Side-chain swaps in a minibinder against a VapC45 PIN-like domain

This site asks a binder to handle two kinds of chemistry at once. Acidic side chains, which favor water or a polar partner, lie beside a nonpolar patch of valines, alanines and a phenylalanine, which favors burial. The target is a VapC45 PIN-like domain-containing protein from Actinomycetota, and the binder is a helical minibinder of 75 residues. Every structure and every change in binding described here comes from computation, and none has been measured.

Target sequence: MSHPDGLPDLFLDRSLGRIQVPRLLRDSGLRLVTLAEHYGIPSDEDVSDVDWLELAGTEGWAELMKDARIRGRAVEREAVQAFGVRCFCITRQDLTAAQMVERHLNHLDAIAAACQEPGPFIYAVQERRIERLDLNP

Starting binder: SRRFREALERMIRVMERGDPEDAFAFRKLVELVQRGKFRRAQKLLDKMMERQGASPTFREIKALLDELEAIAAAQ

Computed backbone of the complex, before any changes:
Amino acid sequence: MSHPDGLPDLFLDRSLGRIQVPRLLRDSGLRLVTLAEHYGIPSDEDVSDVDWLELAGTEGWAELMKDARIRGRAVEREAVQAFGVRCFCITRQDLTAAQMVERHLNHLDAIAAACQEPGPFIYAVQERRIERLDLNP
Amino acid sequence: SRRFREALERMIRVMERGDPEDAFAFRKLVELVQRGKFRRAQKLLDKMMERQGASPTFREIKALLDELEAIAAAQ
């Protein structure tokens, strides 16, 4: 498959791992940037969540993350709102790297469609659909 | 340098008179400038202006950001 028209480049935070998920997504034809690739090693280890959230928002990248815990962290939630970040998370925490990738690939058209709107938002990428979550729970 | 510090202080004073809802993003902008990340700082400000319009406050901040970048490049 190829990177869908209208889907921005993807930005992967540290939570998705550094090796398997990025490799499998690229092998599927998706364009992405990892935190380590952008900031360099070892500088990437010291990057605050606010810094890379600003980066993703300013560059217009779609943010992929392993979970929705950012919704419970006031400063990071404020960053998503201030910088208009478009976020997609997994809500199941027992998935392998291959399963996480498959989950995103199965919903890629829906993800691309959601990205036709500006942020801020967060979607949960579930087994059968994507679902918008409330940023202010 | 003294010129850089003085221009930065002027930009911060303009930000303090701006919309309180922009304060979070303005603090990030100052951080980027202090780190010498001018390309990122310029992109952030441009995005804010795209979303909110080029108010007099944003235009003044833009002029000062341009000045800060020019001072840094001359050093």
């Amino acid at each position: 498959m190829s990177h869908p028209d209208g889907l921005p480049d993807l930005f992967l935070d540290r939570s998705l791992g550094r090796i398997q998920v990025p490799r499998l997504l690229r092998d599927s034809g998706l364009r992405l940037v990892t935190l380590a690739e952008h900031y360099g090693i070892p500088s990437d280890e010291d990057v605050s969540d606010v810094d890379w959230l600003e980066l993703a928002g300013t560059e217009g990248w779609a943010e992929l993350m392993k979970d929705a815990r950012i919704r419970g962290r006031a400063v990071e939630r404020e960053a998503v709102q201030a910088f208009g970040v478009r976020c997609f998370c997994i809500t199941r925490q027992d998935l392998t790297a291959a399963q996480m990738v498959e989950r995103h690939l199965n919903h890629l058209d829906a993800i691309a469609a959601a990205c036709q709107e500006p942020g801020p938002f967060i979607y949960a990428v579930q087994e059968r659909r994507i679902e918008r979550l409330d940023l202010n729970p | 340098s003294r010129r850089f510090r003085e221009a930065l202080e002027r930009m911060i004073r303009v930000m303090e008179r701006g919309d309180p809802e922009d304060a979070f993003a303005f603090r990030k902008l100052v951080e980027l400038v202090q780190r010498g990340k001018f390309r990122r700082a310029q992109k952030l400000l441009d995005k804010m202006m795209e979303r909110q319009g080029a108010s007099p406050t944003f235009r003044e901040i833009k002029a000062l950001l341009d000045e800060l970048e020019a001072i840094a490049a001359a050093q």

At the start, binder F24 on helix 2 lies against target V50, V75, E78, A79 and F83. Binder K28, R35 and R40 form salt bridges to target D51, and helix 3 extends the interface toward target T58 and E59. Every swap is in the binder. Each mutant is built from and compared with the reference, meaning the best design so far.

Mutant 1. The affinity of K28R+R40S+L44I+T57E probably sinks far below the reference. No reliable pose emerges, so only the old contacts can be read. Binder K28 pairs with target D51, R40 pairs with target D51 and E54, and L44 rests on target E54 and F83, while binder T57 has no steady contact. Serine cannot replace the salt bridges of R40, a plausible cost, but the four swaps cannot be separated.

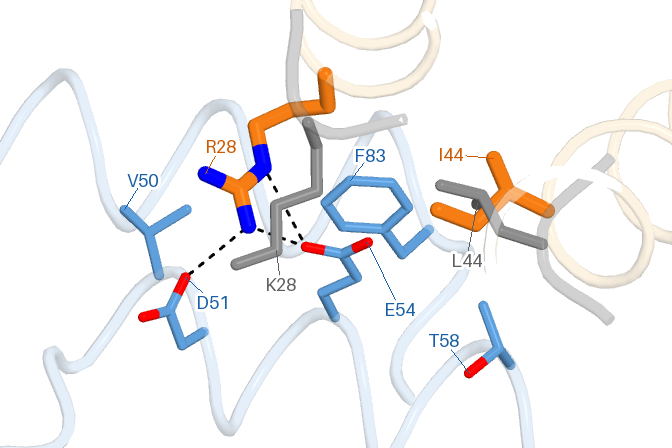
K28R and L44I near target V50, D51, E54, T58 and F83, with old side chains gray, new ones orange and target residues blue, as in all the close-ups. Each close-up shows one of several predicted models, with close polar atoms joined by dashes; the description keeps to bonds found in a majority of the models.

Mutant 2. In simulations of the complex, L32E binds much less favorably than the reference. Binder L32, on helix 2, only grazes target E54, yet its replacement leaves the pose uncertain. Leucine may provide a snug, neutral fit here that glutamate cannot, and the new carboxylate would also sit near the target's own acids.

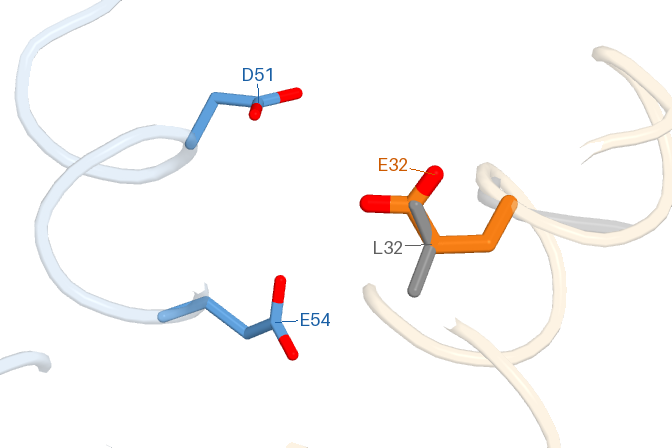
L32E laid onto the reference pose, with target D51 and E54.

Mutant 3. With L44M+K47N, engagement with the target likely fades. On binder helix 3, L44 packs against target E54 and F83, and K47 against target T58. The mutant has no dependable placement. Methionine is more flexible than leucine and asparagine is shorter than lysine, so either could loosen this packing.

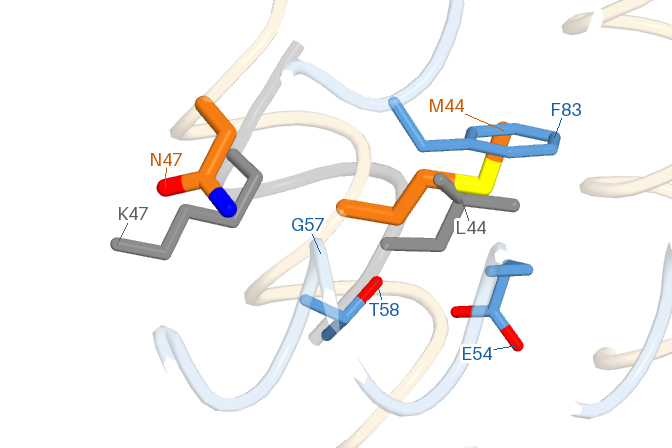
L44M and K47N with target E54, G57, T58 and F83.

Mutant 4. For F24R+L32Y, the predicted affinity declines sharply, and the binder finds no clear position. The first swap puts a charge where the ring of binder F24 covers the target's nonpolar patch. The second puts a bulky ring in place of leucine beside target E54. Both are plausible liabilities, and the pair does not show which matters more.

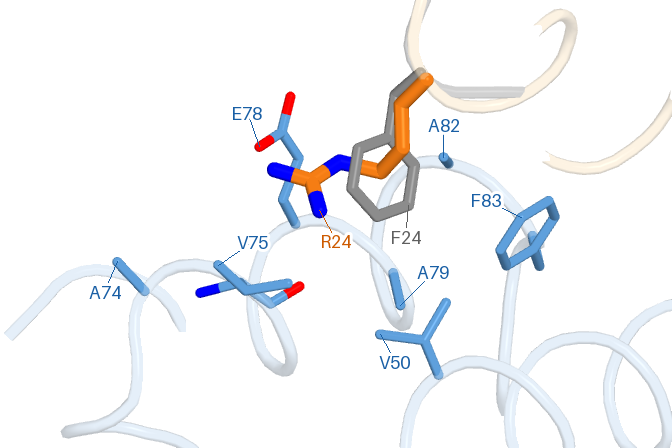
F24R laid onto the reference pose, with target V50, A74, V75, E78, A79, A82 and F83.

Mutant 5. The affinity of K43Y probably falls well below the reference. Binder K43 lies along target T58 and E59 and forms a salt bridge with E59. Tyrosine has neither the charge nor the flexible chain, and the modelled complex loses its definition. This single swap suggests that the charge pair matters, although the ring may also fit poorly.

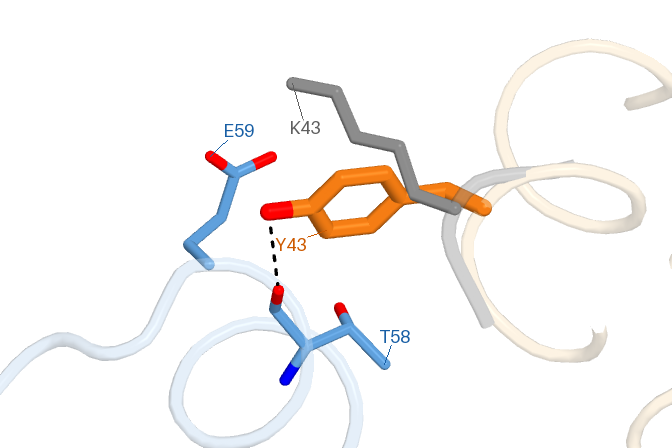
K43Y with target T58 and E59.

Mutant 6. In simulations, E31Q+R40H+K43D+K47R binds far less favorably than the reference and yields no trustworthy pose. E31Q removes a binder acid close to target D51, which ought to help, and K47R keeps its charge near target T58. However, R40H probably gives up the salt bridges to target D51 and E54, and K43D sets an acid against target E59. Those costs may overwhelm any benefit.

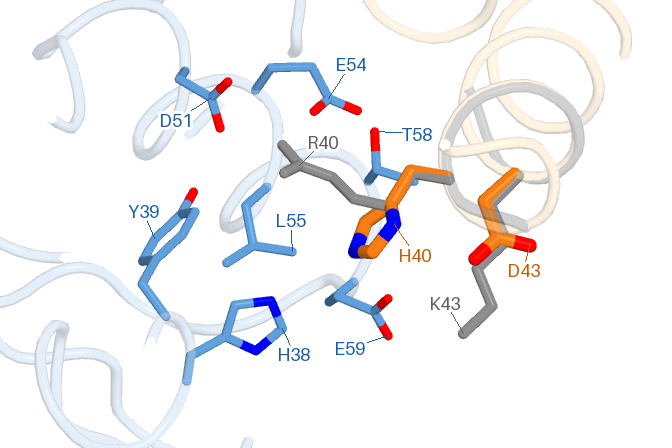
R40H and K43D laid onto the reference pose, with target H38, Y39, D51, E54, L55, T58 and E59.

Mutant 7. With F24D, engagement likely fades severely. The binder loses the ring that spans target V50, V75, E78, A79 and F83, and no convincing arrangement remains. Aspartate is too small to cover that surface and brings a charge that is costly to bury. The position appears to need a large nonpolar side chain.

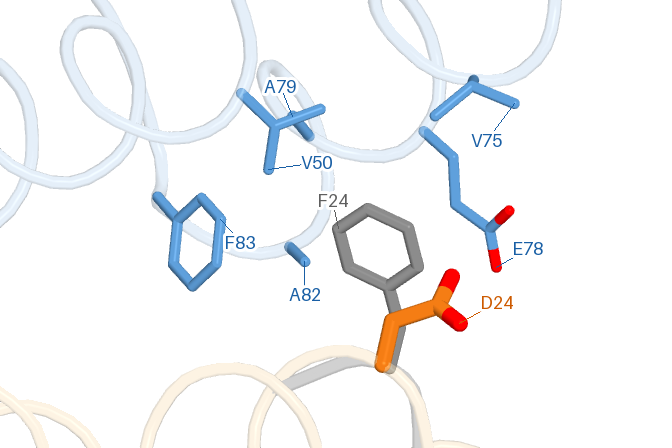
F24D laid onto the reference pose, with target V50, V75, E78, A79, A82 and F83.

Mutant 8. For L8R+K28H, the predicted affinity improves greatly. Binder H28 trades the lysine's salt bridge to target D51 for a hydrogen bond, keeps the packing on target D51, E54 and F83, and adds target V50. Binder F24 now also reaches target A82, and binder E31 no longer crowds target D51. A polar ring plausibly suits this boundary between acidic and nonpolar surface. Position 8, on helix 1, has no steady contact before or after, but its contribution cannot be excluded. Both swaps enter the reference.

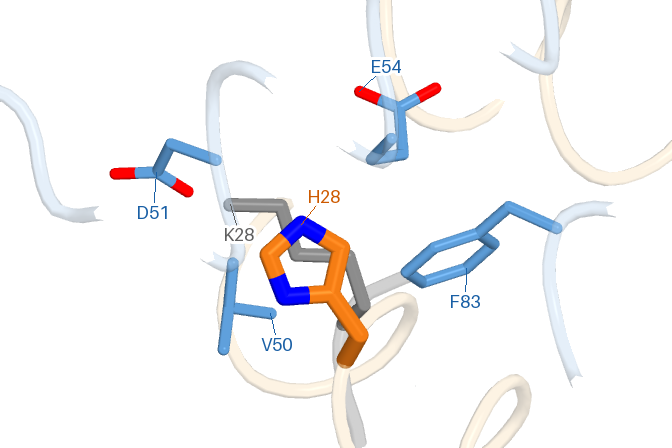
K28H with target V50, D51, E54 and F83.

Mutant 9. The affinity of L68A probably rises above the reference. Position 68 is on binder helix 4, and neither leucine nor alanine holds a contact with the target, so the interface offers no explanation. An effect on how the binder's helices settle together is possible. The swap is carried forward.

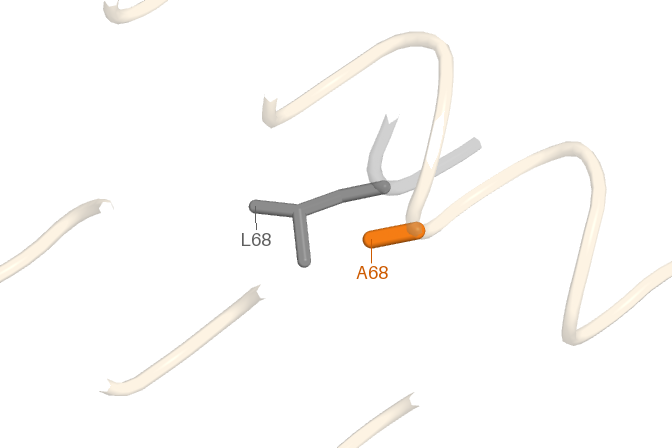
L68A, with no target residue close enough to draw.

Mutant 10. In simulations, K47E+R51K binds much less favorably than the reference, and its placement is unresolved. In the reference, binder K47 packs on target T58, and binder R51 hydrogen bonds to the backbone of target G57 and F83. Glutamate reverses a charge facing an acidic surface. Lysine keeps the charge at 51 but lacks arginine's reach and spread of hydrogen bond donors. Either change could be responsible.

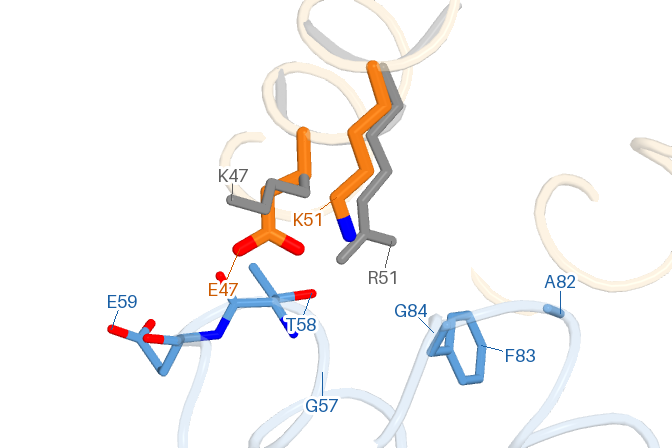
R51K and K47E laid onto the reference pose, with target G57, T58, E59, A82, F83 and G84.

Mutant 11. With V14A, engagement likely remains steady. This position on binder helix 1 stays clear of the target with either side chain, and the smaller one seems tolerated. The reference keeps valine.

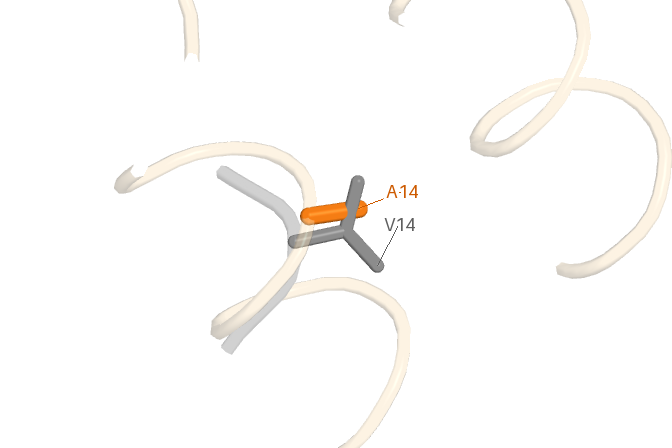
V14A, with no target residue close enough to draw.

Mutant 12. For M11L, the predicted affinity holds about level. Neither residue at this helix 1 position makes a lasting target contact, though the interface shifts. Binder H28 leaves target D51 and hydrogen bonds to target E54, and binder L32 packs on that same glutamate. Binder R40 gains a salt bridge to target D51 and loses contact with target L55. The two arrangements appear roughly equivalent, and the swap is not kept.

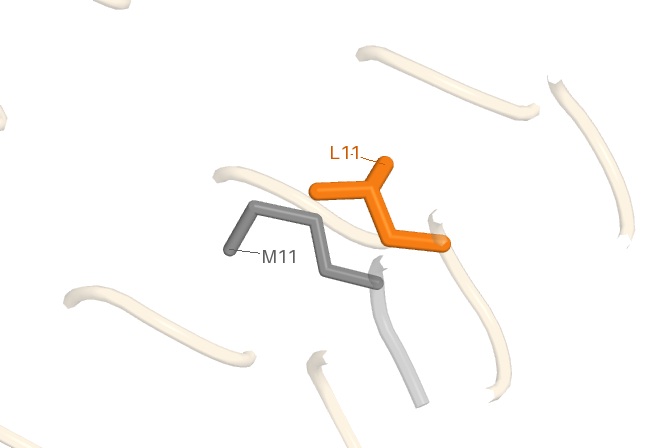
M11L, with no target residue close enough to draw.

Mutant 13. The affinity of E21A+F26Y+K47M+A63R probably climbs above the reference. Binder positions 21, 26 and 63 have no steady target contact before or after. M47 keeps the lysine's packing on target T58 and adds target F83, as suits a long nonpolar chain. Binder H28 moves its hydrogen bond from target D51 to E54, R40 leaves target L55 and pairs with target D51, and K43 gains packing on target T58. K47M is the most direct explanation, but it is not tested alone. All four swaps join the reference.

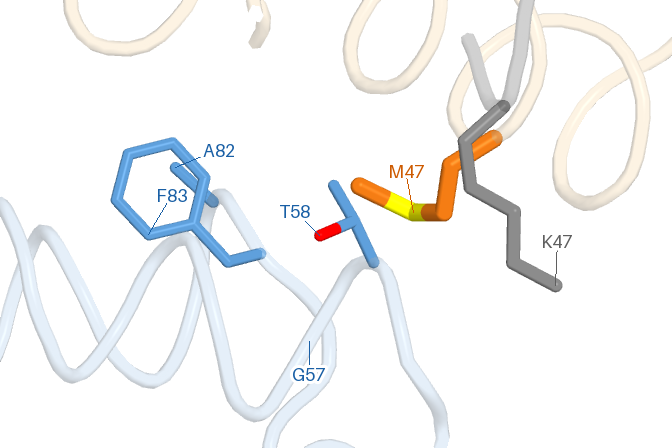
K47M with target G57, T58, A82 and F83.

Mutant 14. In simulations, F24V+R40K+K43Q+R51N binds far less favorably than the reference, with no settled pose. Valine shrinks the binder's cover of the nonpolar patch, lysine alters the partner of target D51 and E54, and glutamine removes the charge facing target E59. Asparagine may not reach the backbone of target A82, where binder R51 now hydrogen bonds. The loss cannot be assigned to any one swap.

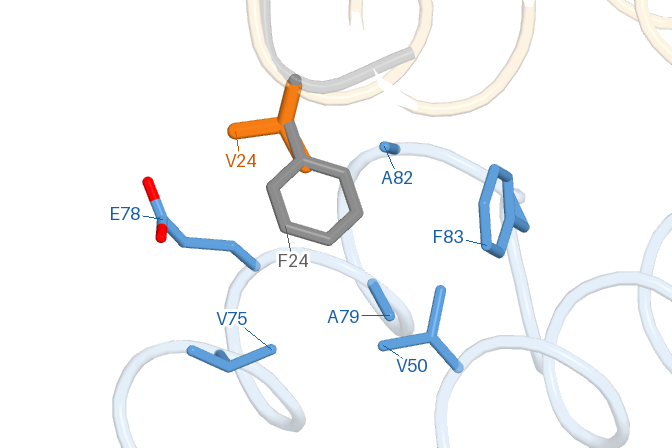
F24V laid onto the reference pose, with target V50, V75, E78, A79, A82 and F83.

Mutant 15. With L32F, engagement likely weakens a great deal. Binder L32 packs on target E54 in the reference, and with phenylalanine the complex cannot be placed with confidence. Since this swap adds no charge, repulsion alone cannot explain the sensitivity of the position. Together with the glutamate and tyrosine mutants, it suggests a need for leucine's particular size and shape.

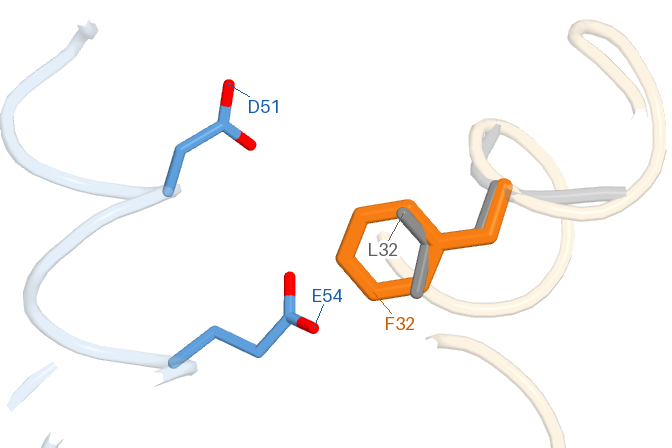
L32F laid onto the reference pose, with target D51 and E54.

Mutant 16. For F24L+A25K+R40Y+L44I, the predicted affinity drops steeply, and the pose is in doubt. Leucine offers less surface than binder F24, and lysine adds bulk where binder A25 just brushes target A82. Tyrosine cannot form the salt bridges of R40 to target D51 and E54, and isoleucine reshapes the contact of L44 with target T58 and F83. Any of these could contribute.

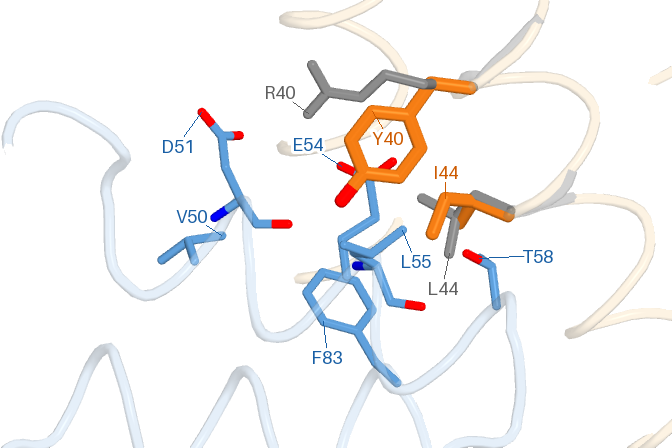
R40Y and L44I laid onto the reference pose, with target V50, D51, E54, L55, T58 and F83.

Mutant 17. The affinity of R40L+M47H probably sinks far beneath the reference, and no firm binding geometry appears. Leucine takes away the binder charge that pairs with target D51 and E54. Histidine puts a polar ring where methionine lies on target T58 and F83. Every mutant lacking R40 is predicted to bind far worse, though each also carries other swaps.

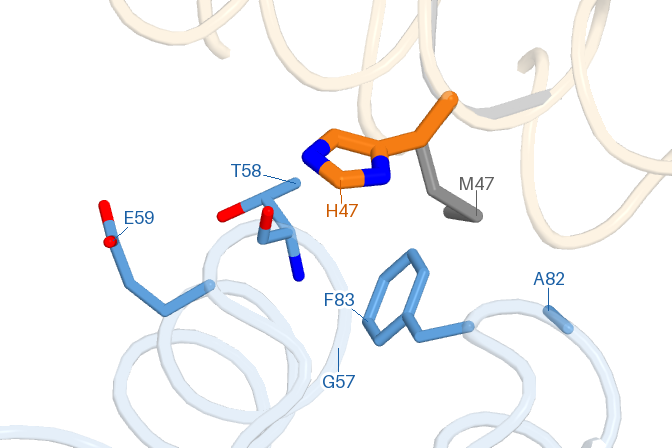
M47H laid onto the reference pose, with target G57, T58, E59, A82 and F83.

Mutant 18. In simulations, H28K+A68L, which restores two starting residues, binds much less favorably than the reference. Binder K28 regains its salt bridge to target D51 but lacks the histidine's packing on target V50 and its hydrogen bond to target E54. Binder E31 again sits close to the like charge of target D51. Binder R40 gains a hydrogen bond to the backbone of that aspartate, and K43 shifts its packing from target T58 to E59. The result supports histidine at 28, but L68, still away from the target, may share the blame given mutant 9.

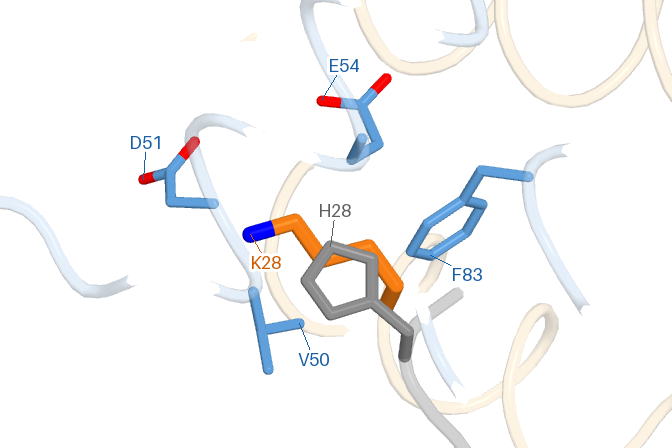
H28K with target V50, D51, E54 and F83.

Mutant 19. With A25F+R51L, engagement likely falls off sharply. Binder F25 makes no steady contact, whereas alanine lightly touches target A82. Binder L51 only skims target G84, and the arginine's hydrogen bond to the backbone of target A82 is gone. That lost bond is a plausible cause, although the ring at 25 may also interfere.

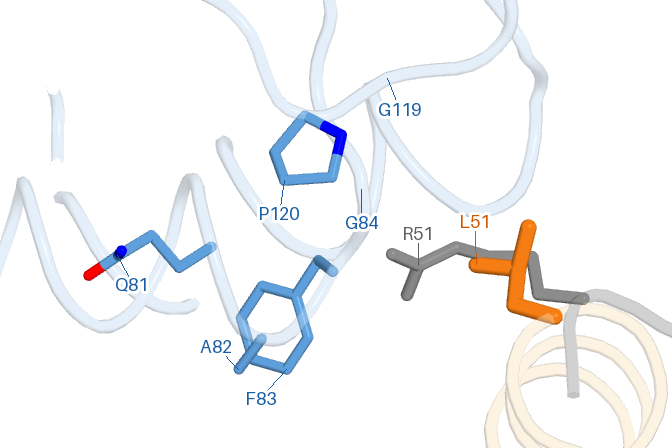
R51L with target Q81, A82, F83, G84, G119 and P120.

The best design overall is mutant 13, which carries L8R+E21A+F26Y+K28H+K47M+A63R+L68A relative to the start. It is predicted to bind far better than the starting binder, and its interface is modelled with confidence.

Final binder: SRRFREARERMIRVMERGDPADAFAYRHLVELVQRGKFRRAQKLLDMMMERQGASPTFREIKRLLDEAEAIAAAQ

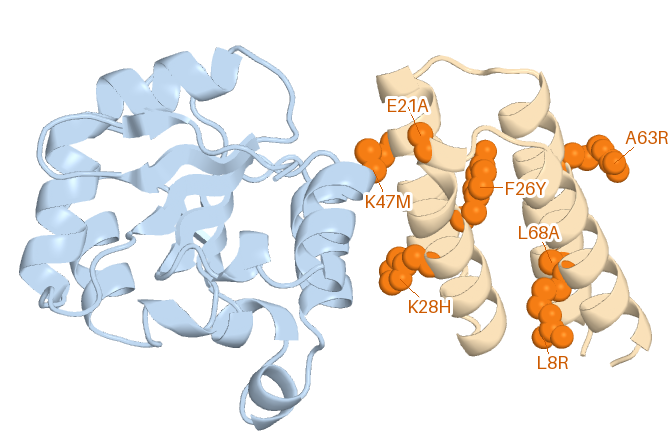
The whole final complex, with the target pale blue, the binder pale orange and the side chains that differ from the start as orange spheres.

On helix 2, the predictions favor a large nonpolar ring at binder position 24, covering target V50, V75, E78, A79, A82 and F83. They favor histidine at 28, where it can both pack and hydrogen bond, and leucine at 32 against target E54. On helix 3, they favor L44 and M47 over target T58 and F83. Around this core, long basic side chains meet the target's acids: binder R35 at target D51, R40 at target D51 and E54, and K43 at target E59. Binder R51 adds a hydrogen bond to the target backbone.

The evidence is most direct for binder positions 24, 32 and 43, where single swaps are tested. The other interface preferences rest on combined swaps, and R35 is never varied. Away from the interface, alanine at 68 is favored for reasons the contacts do not reveal. The predictions argue against a charged or smaller residue at 24, an acid or aromatic ring at 32, new acids facing this acidic surface, and replacement of the basic residues at 40, 43 and 51.